# Side-chain swaps in a minibinder against an SMP domain-containing protein

The target was an SMP domain-containing protein from Sordariomycetes.

Target sequence: MEGDIPQKDELQARAMEGRPITQSEASTIATNESDMTGHGPIKGGTAATAQSIHDRQQNFLEKAGDIARKPIDEITKKDAAEVQSAESRLAGGPVGRGSFSSDVQSVADQNARASRE

Starting binder: NWSLRELADYLRILLFRLRRRRRRPSRREAEVVREARRAAEEAEREGIDEEEVRIIRELVEEIDEFEEALRAAA

Predicted complex (target, then binder):
Amino acid sequence: MEGDIPQKDELQARAMEGRPITQSEASTIATNESDMTGHGPIKGGTAATAQSIHDRQQNFLEKAGDIARKPIDEITKKDAAEVQSAESRLAGGPVGRGSFSSDVQSVADQNARASRE
Amino acid sequence: NWSLRELADYLRILLFRLRRRRRRPSRREAEVVREARRAAEEAEREGIDEEEVRIIRELVEEIDEFEEALRAAA
Repeated sequence: MEGDIPQKDELQARAMEGRPITQSEASTIATNESDMTGHGPIKGGTAATAQSIHDRQQNFLEKAGDIARKPIDEITKKDAAEVQSAESRLAGGPVGRGSFSSDVQSVADQNARASRE
Repeated sequence: NWSLRELADYLRILLFRLRRRRRRPSRREAEVVREARRAAEEAEREGIDEEEVRIIRELVEEIDEFEEALRAAA
């Protein structure tokens, strides 16, 4: 009927696939969780997890978007380090080949090589 | 649902990755592109967020053009 609260692992998987966990969804989960328990927010609960993932997703989106707006030849190794940090926080661990930050690192390395010429 | 600004940022990131990897969007990525197009169309009909609508349309067109270019090169 109501209380269709997603699992924490589902939320993490959705975020990693790029599907948004919005502030509105995080707030709805918090309301449903409070209604089900009759209490305020649960430490380490699904609502707290959804809010955390939303915040990390937003931070990544902002950092990565800033970089994607740059002319390709202005992307630096510092840019790569900053977005790697944001992407790792979203993933909950290190990111590797195929990640946005690895693509940015490759561009930054190419730019550094070009400036030696 | 993400705001139009957040969708625009997602599309910028996606286009960057597609160009770098010389690949088409995945099924999930394509779903976000369709969502962004629908959100922009809805905002246009309501007469709101005109600048964001323009940006999203441009990004979607660039993604479509990139896909066509890949297809033509294959």

All structures and binding outcomes here were predicted by computer, not measured.

## R12Y, F16A and R22G

The binder's R12 lay against target R69, F16 nestled among target A68, I72, I75, F100 and V104, and R22 had no lasting contact. All told, this mutant was predicted to bind more weakly than the starting design, which was kept. Y12 still met target R69, but A16 reached nothing. Emptying that hydrophobic pocket was the likeliest cost.

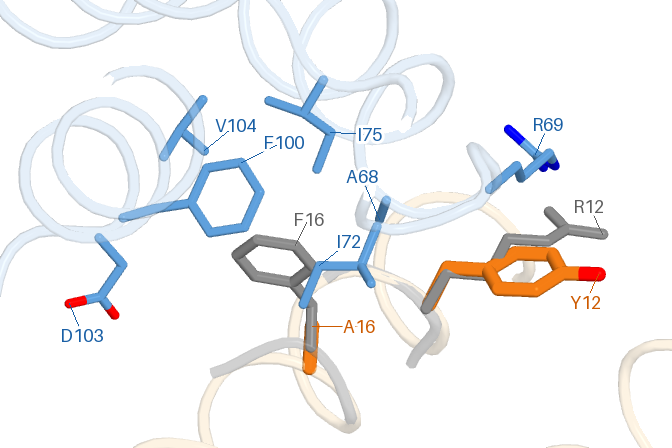
F16A and R12Y near target A68, R69 and F100, with old side chains gray, new ones orange and target residues blue. Each close-up shows one of several predicted models, with close polar atoms joined by dashes; the description keeps to bonds found in a majority of the models.

## R12K, I13L and R28D

R12 sat by the target's like-charged R69, I13 covered its L61, A64, G65 and F100, and R28 grazed its E17. The mutant roughly kept its predicted affinity and was not adopted. K12 stayed on target R69, while L13 met target F60, A64 and F100. Both probably preserved the original chemistry.

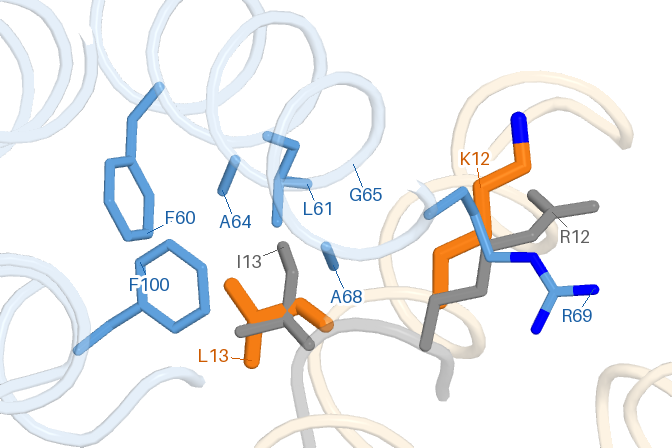
I13L and R12K beside target F60, A64, R69 and F100.

## F16V, R17H and R21N

F16 filled the pocket, R17 hydrogen-bonded to the backbone of target G98, and both arginines formed salt bridges with target D103. As I read the prediction, this was a large loss for binding. The discarded mutant could not be placed reliably, so the cause is uncertain, though valine was plausibly too short for the pocket.

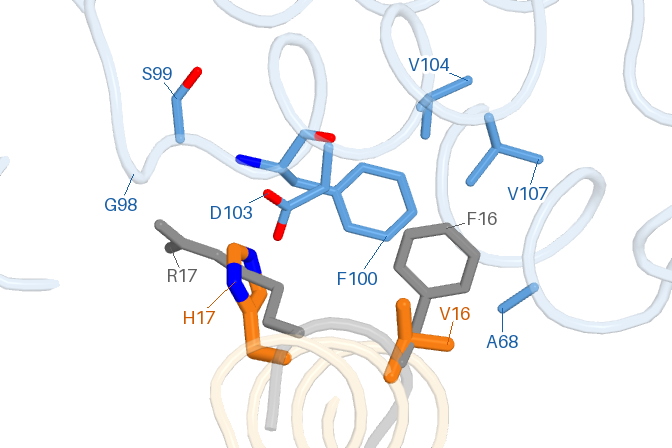
F16V and R17H near target G98, F100 and D103.

## D9F, I13A and R20V

D9 paired with the target's R69, I13 covered the patch around its A64, and R20 hydrogen-bonded to its S106 and Q110. Overall, modelled binding was weaker, and the starting design stood. F9 met target L61 and E62, A13 retained only target F100, and V20 made no hydrogen bonds. Lost packing and lost polar bonds may both have contributed.

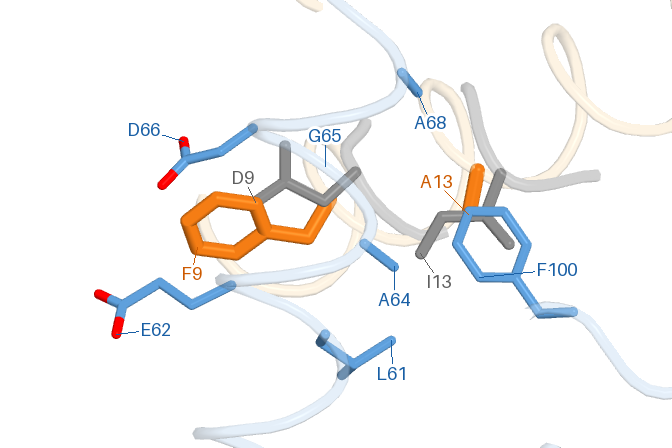
I13A and D9F beside target L61, E62, A64 and F100.

## E6M, D9N and R28P

E6 hydrogen-bonded to target Q58 and touched target L61, D9 bridged to target R69, and R28 brushed target E17. This mutant gained predicted affinity and became the best design so far. M6 lay along target Q58, L61 and E62, N9 met target G65, and P28 grazed target R19. Binder R5 also gained a salt bridge to target E62. Removing negative charge near that glutamate may have helped, though no swap was tested alone.

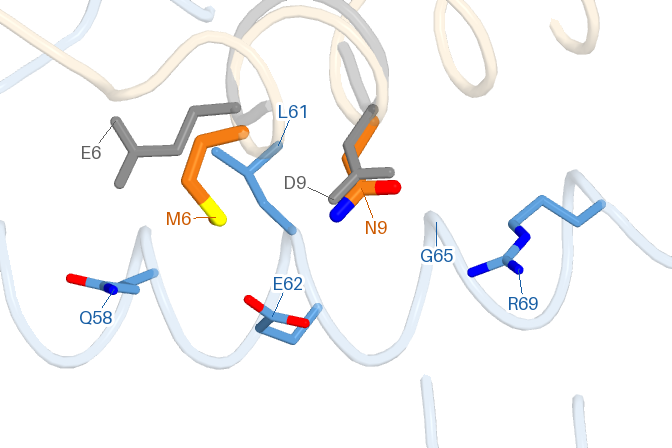
E6M and D9N near target Q58, L61, E62 and G65.

## Y10L, F16S and E35P

Y10 rested on target G18 and L61, F16 occupied the pocket, and E35 had no stable partner on the target. To my eye, the prediction showed a severe loss against the best design so far. No dependable complex emerged. Small, polar serine probably suited the pocket poorly, and proline may have disrupted the binder's second helix.

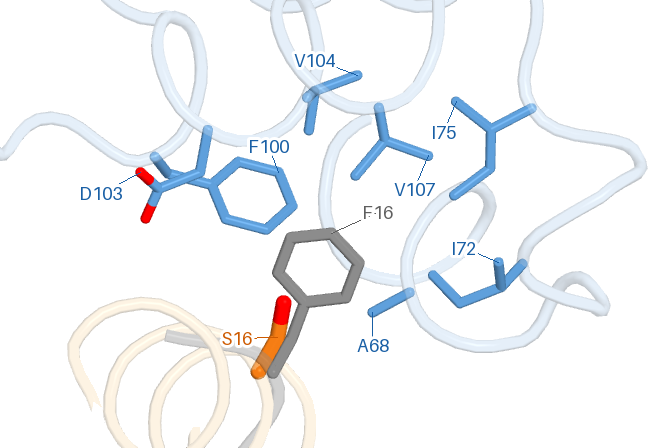
F16S, overlaid on the earlier pose, among target A68, I75 and F100.

## N1L, M6R and N9I

N1 skimmed the target's T22 and S24, M6 lay along its Q58, L61 and E62, and N9 touched its G65. Taken together, the swaps were predicted to weaken binding greatly and were dropped. The binder's position was too uncertain for contacts to explain why, but keeping F16 was evidently not enough.

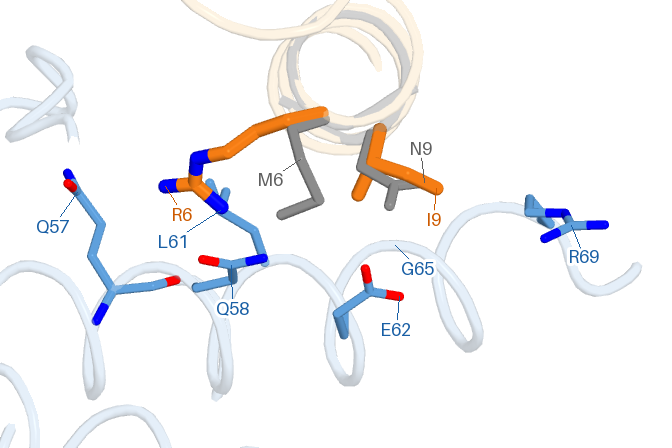
M6R and N9I, overlaid on the earlier pose, near target Q58, L61 and G65.

## F16M, R20N and E31R

F16 sat in the pocket, R20 hydrogen-bonded to target S106 and leaned on target V107, and E31 made no persistent contact. The mutant lost much of its computed affinity and was set aside, with no trustworthy binding geometry. Methionine is hydrophobic, but its flexible chain may have been a poor substitute for a flat ring.

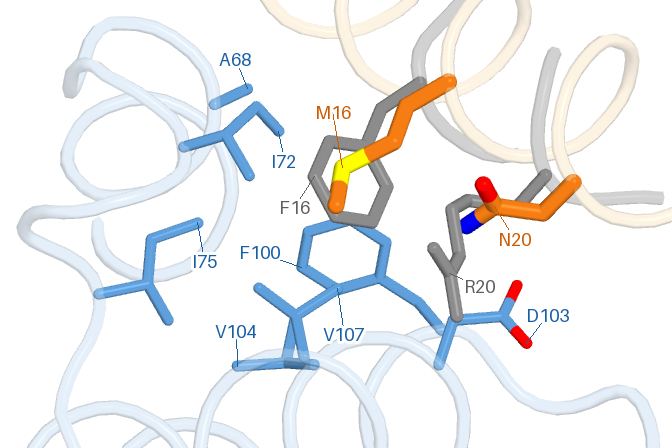
F16M and R20N beside target F100, D103, V104 and V107.

## R5P, F16N and R21K

R5 and R21 formed salt bridges with target E62 and D103 respectively, while F16 held the pocket. I read the result as a heavy loss for predicted binding, leaving the best design so far unchanged. The complex was poorly defined. Likely causes were a polar amide facing a greasy pocket and a proline, which lacks the backbone NH, in the first helix.

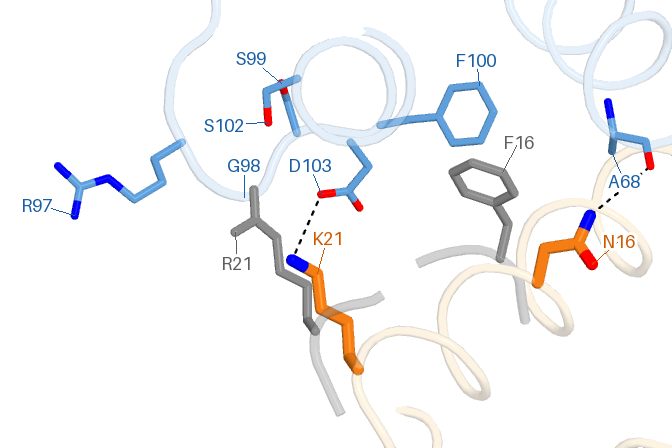
F16N and R21K near target A68, F100 and D103.

## R20G, E31L and E35L

R20 engaged target S106 and V107, whereas neither glutamate touched the target consistently. All told, this mutant was expected to bind far more weakly, and it was rejected. It had no clear docking position. Glycine removes the side chain and tends to loosen helices, which may have mattered, as may replacing charged residues with leucines.

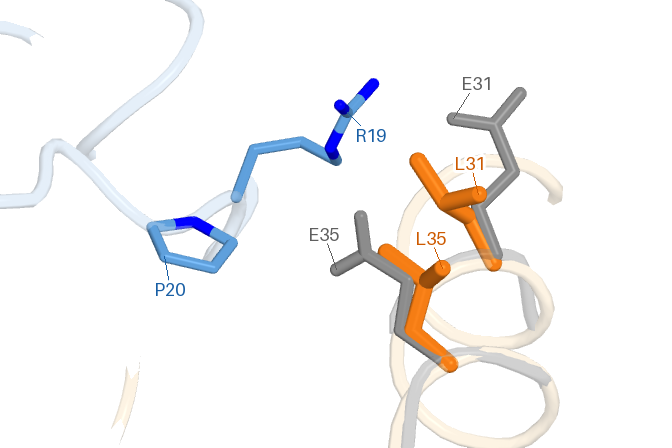
E31L and E35L, overlaid on the earlier pose, with target R19 and P20.

## R17L, R21K and E31D

R17 bonded to the backbone of target G98 and touched target F100, R21 paired with target D103, and E31 lay outside the interface. The mutant held about the same predicted affinity and was not carried forward. L17 still touched target F100, and K21 kept the salt bridge while adding contact with target G98. The hydrogen bond from R17 therefore seemed dispensable.

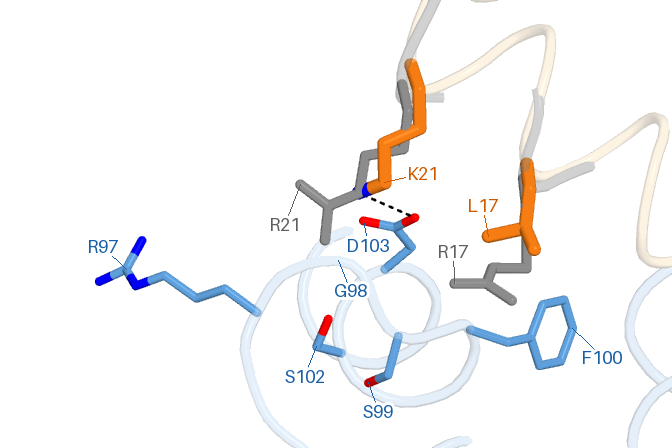
R17L and R21K beside target G98, F100 and D103.

## M6Q, F16L and R38E

M6 contacted target Q58, L61 and E62, F16 spanned the pocket, and R38 had no regular contact. The way I see it, these swaps were a major loss for modelled binding, and none was kept. Q6 made only a hydrogen bond to target Q58, L16 reached only target F100, and binder R20 lost its bond to target S106. Even leucine apparently could not fill the pocket, although position 6 lost packing too.

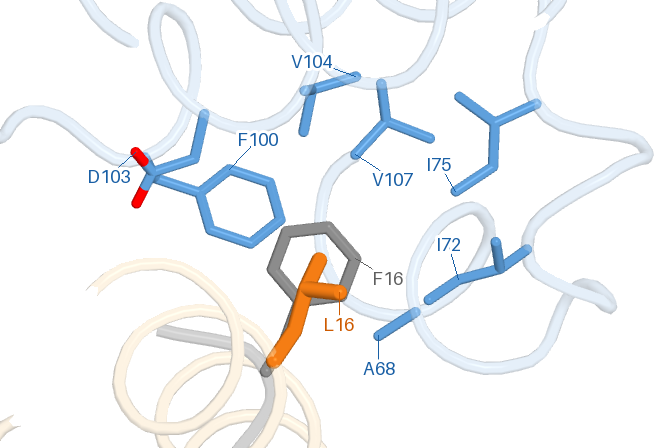
F16L among target A68, I75, F100 and V104.

## M6I, I13M and R20Y

M6 lay on the target's Q58, L61 and E62, I13 on its L61, A64, G65 and F100, and R20 at its S106 and V107. On balance, the mutant was predicted to bind more strongly, becoming the best design so far. I6 kept the same neighbors, M13 traded target G65 for F60, and Y20 rested on target D103 and V107. Binder F16 slipped off target I72. Methionine's reach and tyrosine's broad ring may have improved packing, but their contributions could not be separated.

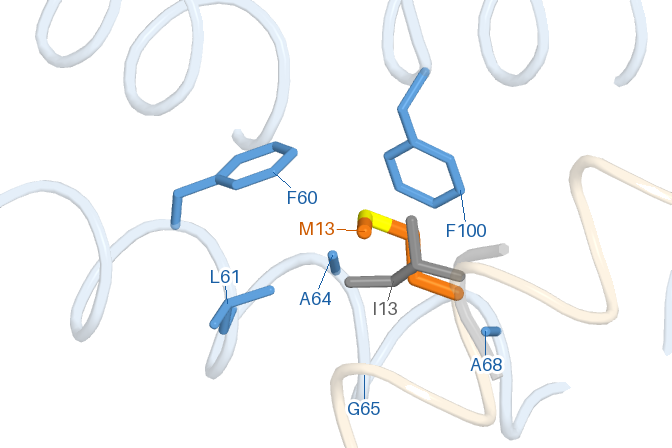
I13M beside target F60, L61, A64 and F100.

## N1S, I6M and R12Y

N1 brushed target T22 and S24, I6 touched target Q58, L61 and E62, and R12 remained beside target R69. The binder gained computed affinity, and all three swaps were carried forward. S1 made no lasting contact, M6 met target Q57 and L61, and Y12 lay against target R69. Target L61 also gained binder N9 as a neighbor and lost M13. Relief of charge repulsion at position 12 was a plausible reason, perhaps masked earlier when R12Y came with F16A.

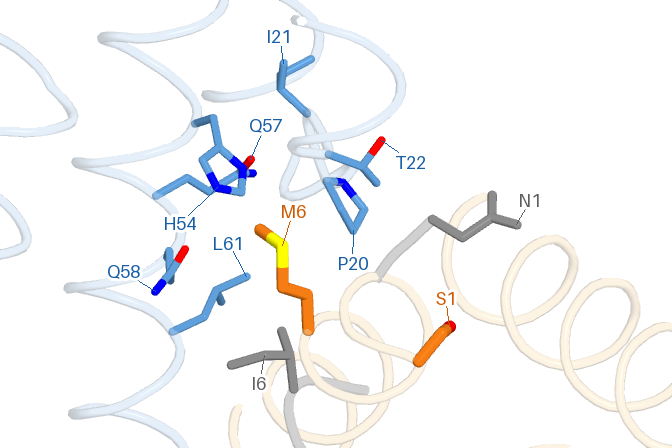
I6M and N1S near target T22, Q57, Q58 and L61.

## Y10L, M13L and R21T

Y10 touched the target's G18 and L61, M13 its F60, A64 and F100, and R21 its D103. I took the prediction as a steep loss for binding, and the best design so far stood. Both leucines kept their predecessors' partners, but T21 lost the salt bridge. That made the missing charge the leading suspect, although leucine may also have packed less well.

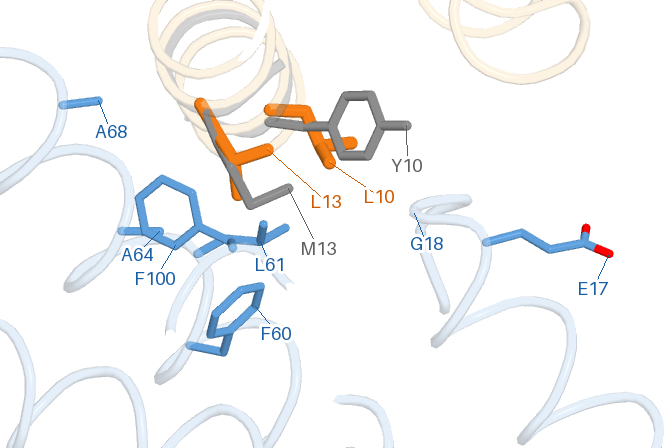
M13L and Y10L near target G18, F60, L61 and F100.

## N9H, F16I and V32N

N9 touched target L61 and G65 and hydrogen-bonded to target R69, F16 filled the pocket, and V32 leaned on target R19. In sum, predicted binding was far weaker, and the mutant was dropped. With no credible pose to inspect, I could only suspect that branched isoleucine fitted the pocket badly.

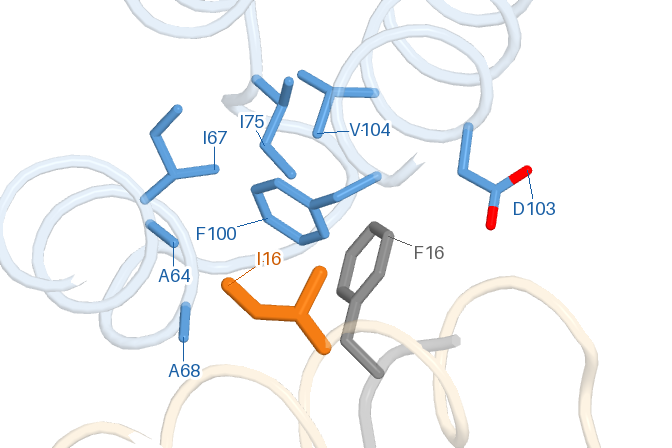
F16I among target A68, I75, F100 and V104.

## N9E, Y10W and Y12W

N9 and Y12 both engaged target R69, while Y10 rested on target G18 and L61. The mutant roughly maintained its modelled affinity and was not adopted. The tryptophans kept the tyrosines' contacts. E9 formed a salt bridge with target R69 but approached the negative target D66, so attraction and repulsion may have cancelled.

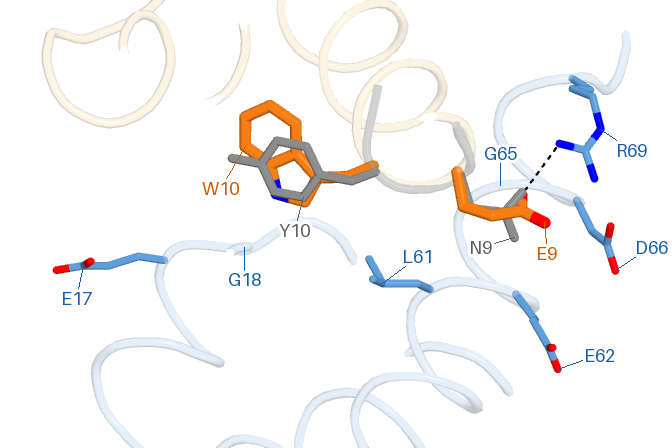
N9E and Y10W near target G18, L61, D66 and R69.

## The final design and what the target wants

The overall best design carried N1S, E6M, D9N, R12Y, I13M, R20Y and R28P, and was predicted to bind far more strongly than the start, with a confidently modelled interface.

Final binder: SWSLRMLANYLYMLLFRLRYRRRRPSRPEAEVVREARRAAEEAEREGIDEEEVRIIRELVEEIDEFEEALRAAA

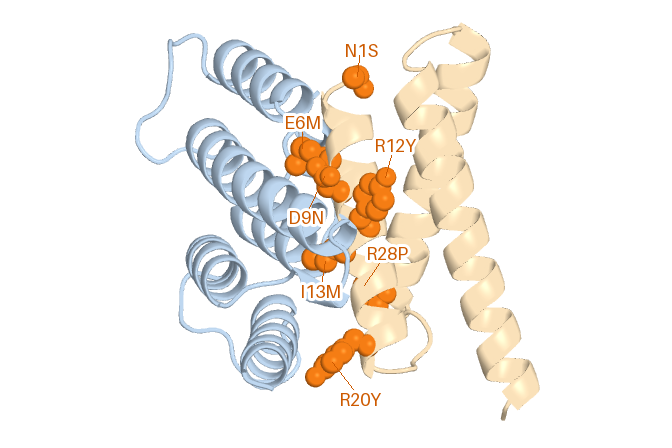
The final complex, with the target pale blue, the binder pale orange and side chains that differ from the start as orange spheres.

The predictions favored an interface carried by the binder's first helix, with F16 against target A68, I75, F100 and V104. Every mutant that replaced this phenylalanine fared worse, though each carried other swaps too. Nearby, they favored sizeable hydrophobic side chains: methionine or isoleucine at 6 and an aromatic ring at 10 against target L61, methionine at 13 against target F60 and F100, and tyrosine at 20 over target V107.

At the edges, the favored binder offered positive charges at 5 and 21 for target E62 and D103, and neutral N9 and Y12 beside target R69. Position 17 tolerated leucine. The predictions argued against replacing F16 and, less directly, against very small residues at 13 or 20, losing the charge at 21, or putting proline at helical positions 5 or 35.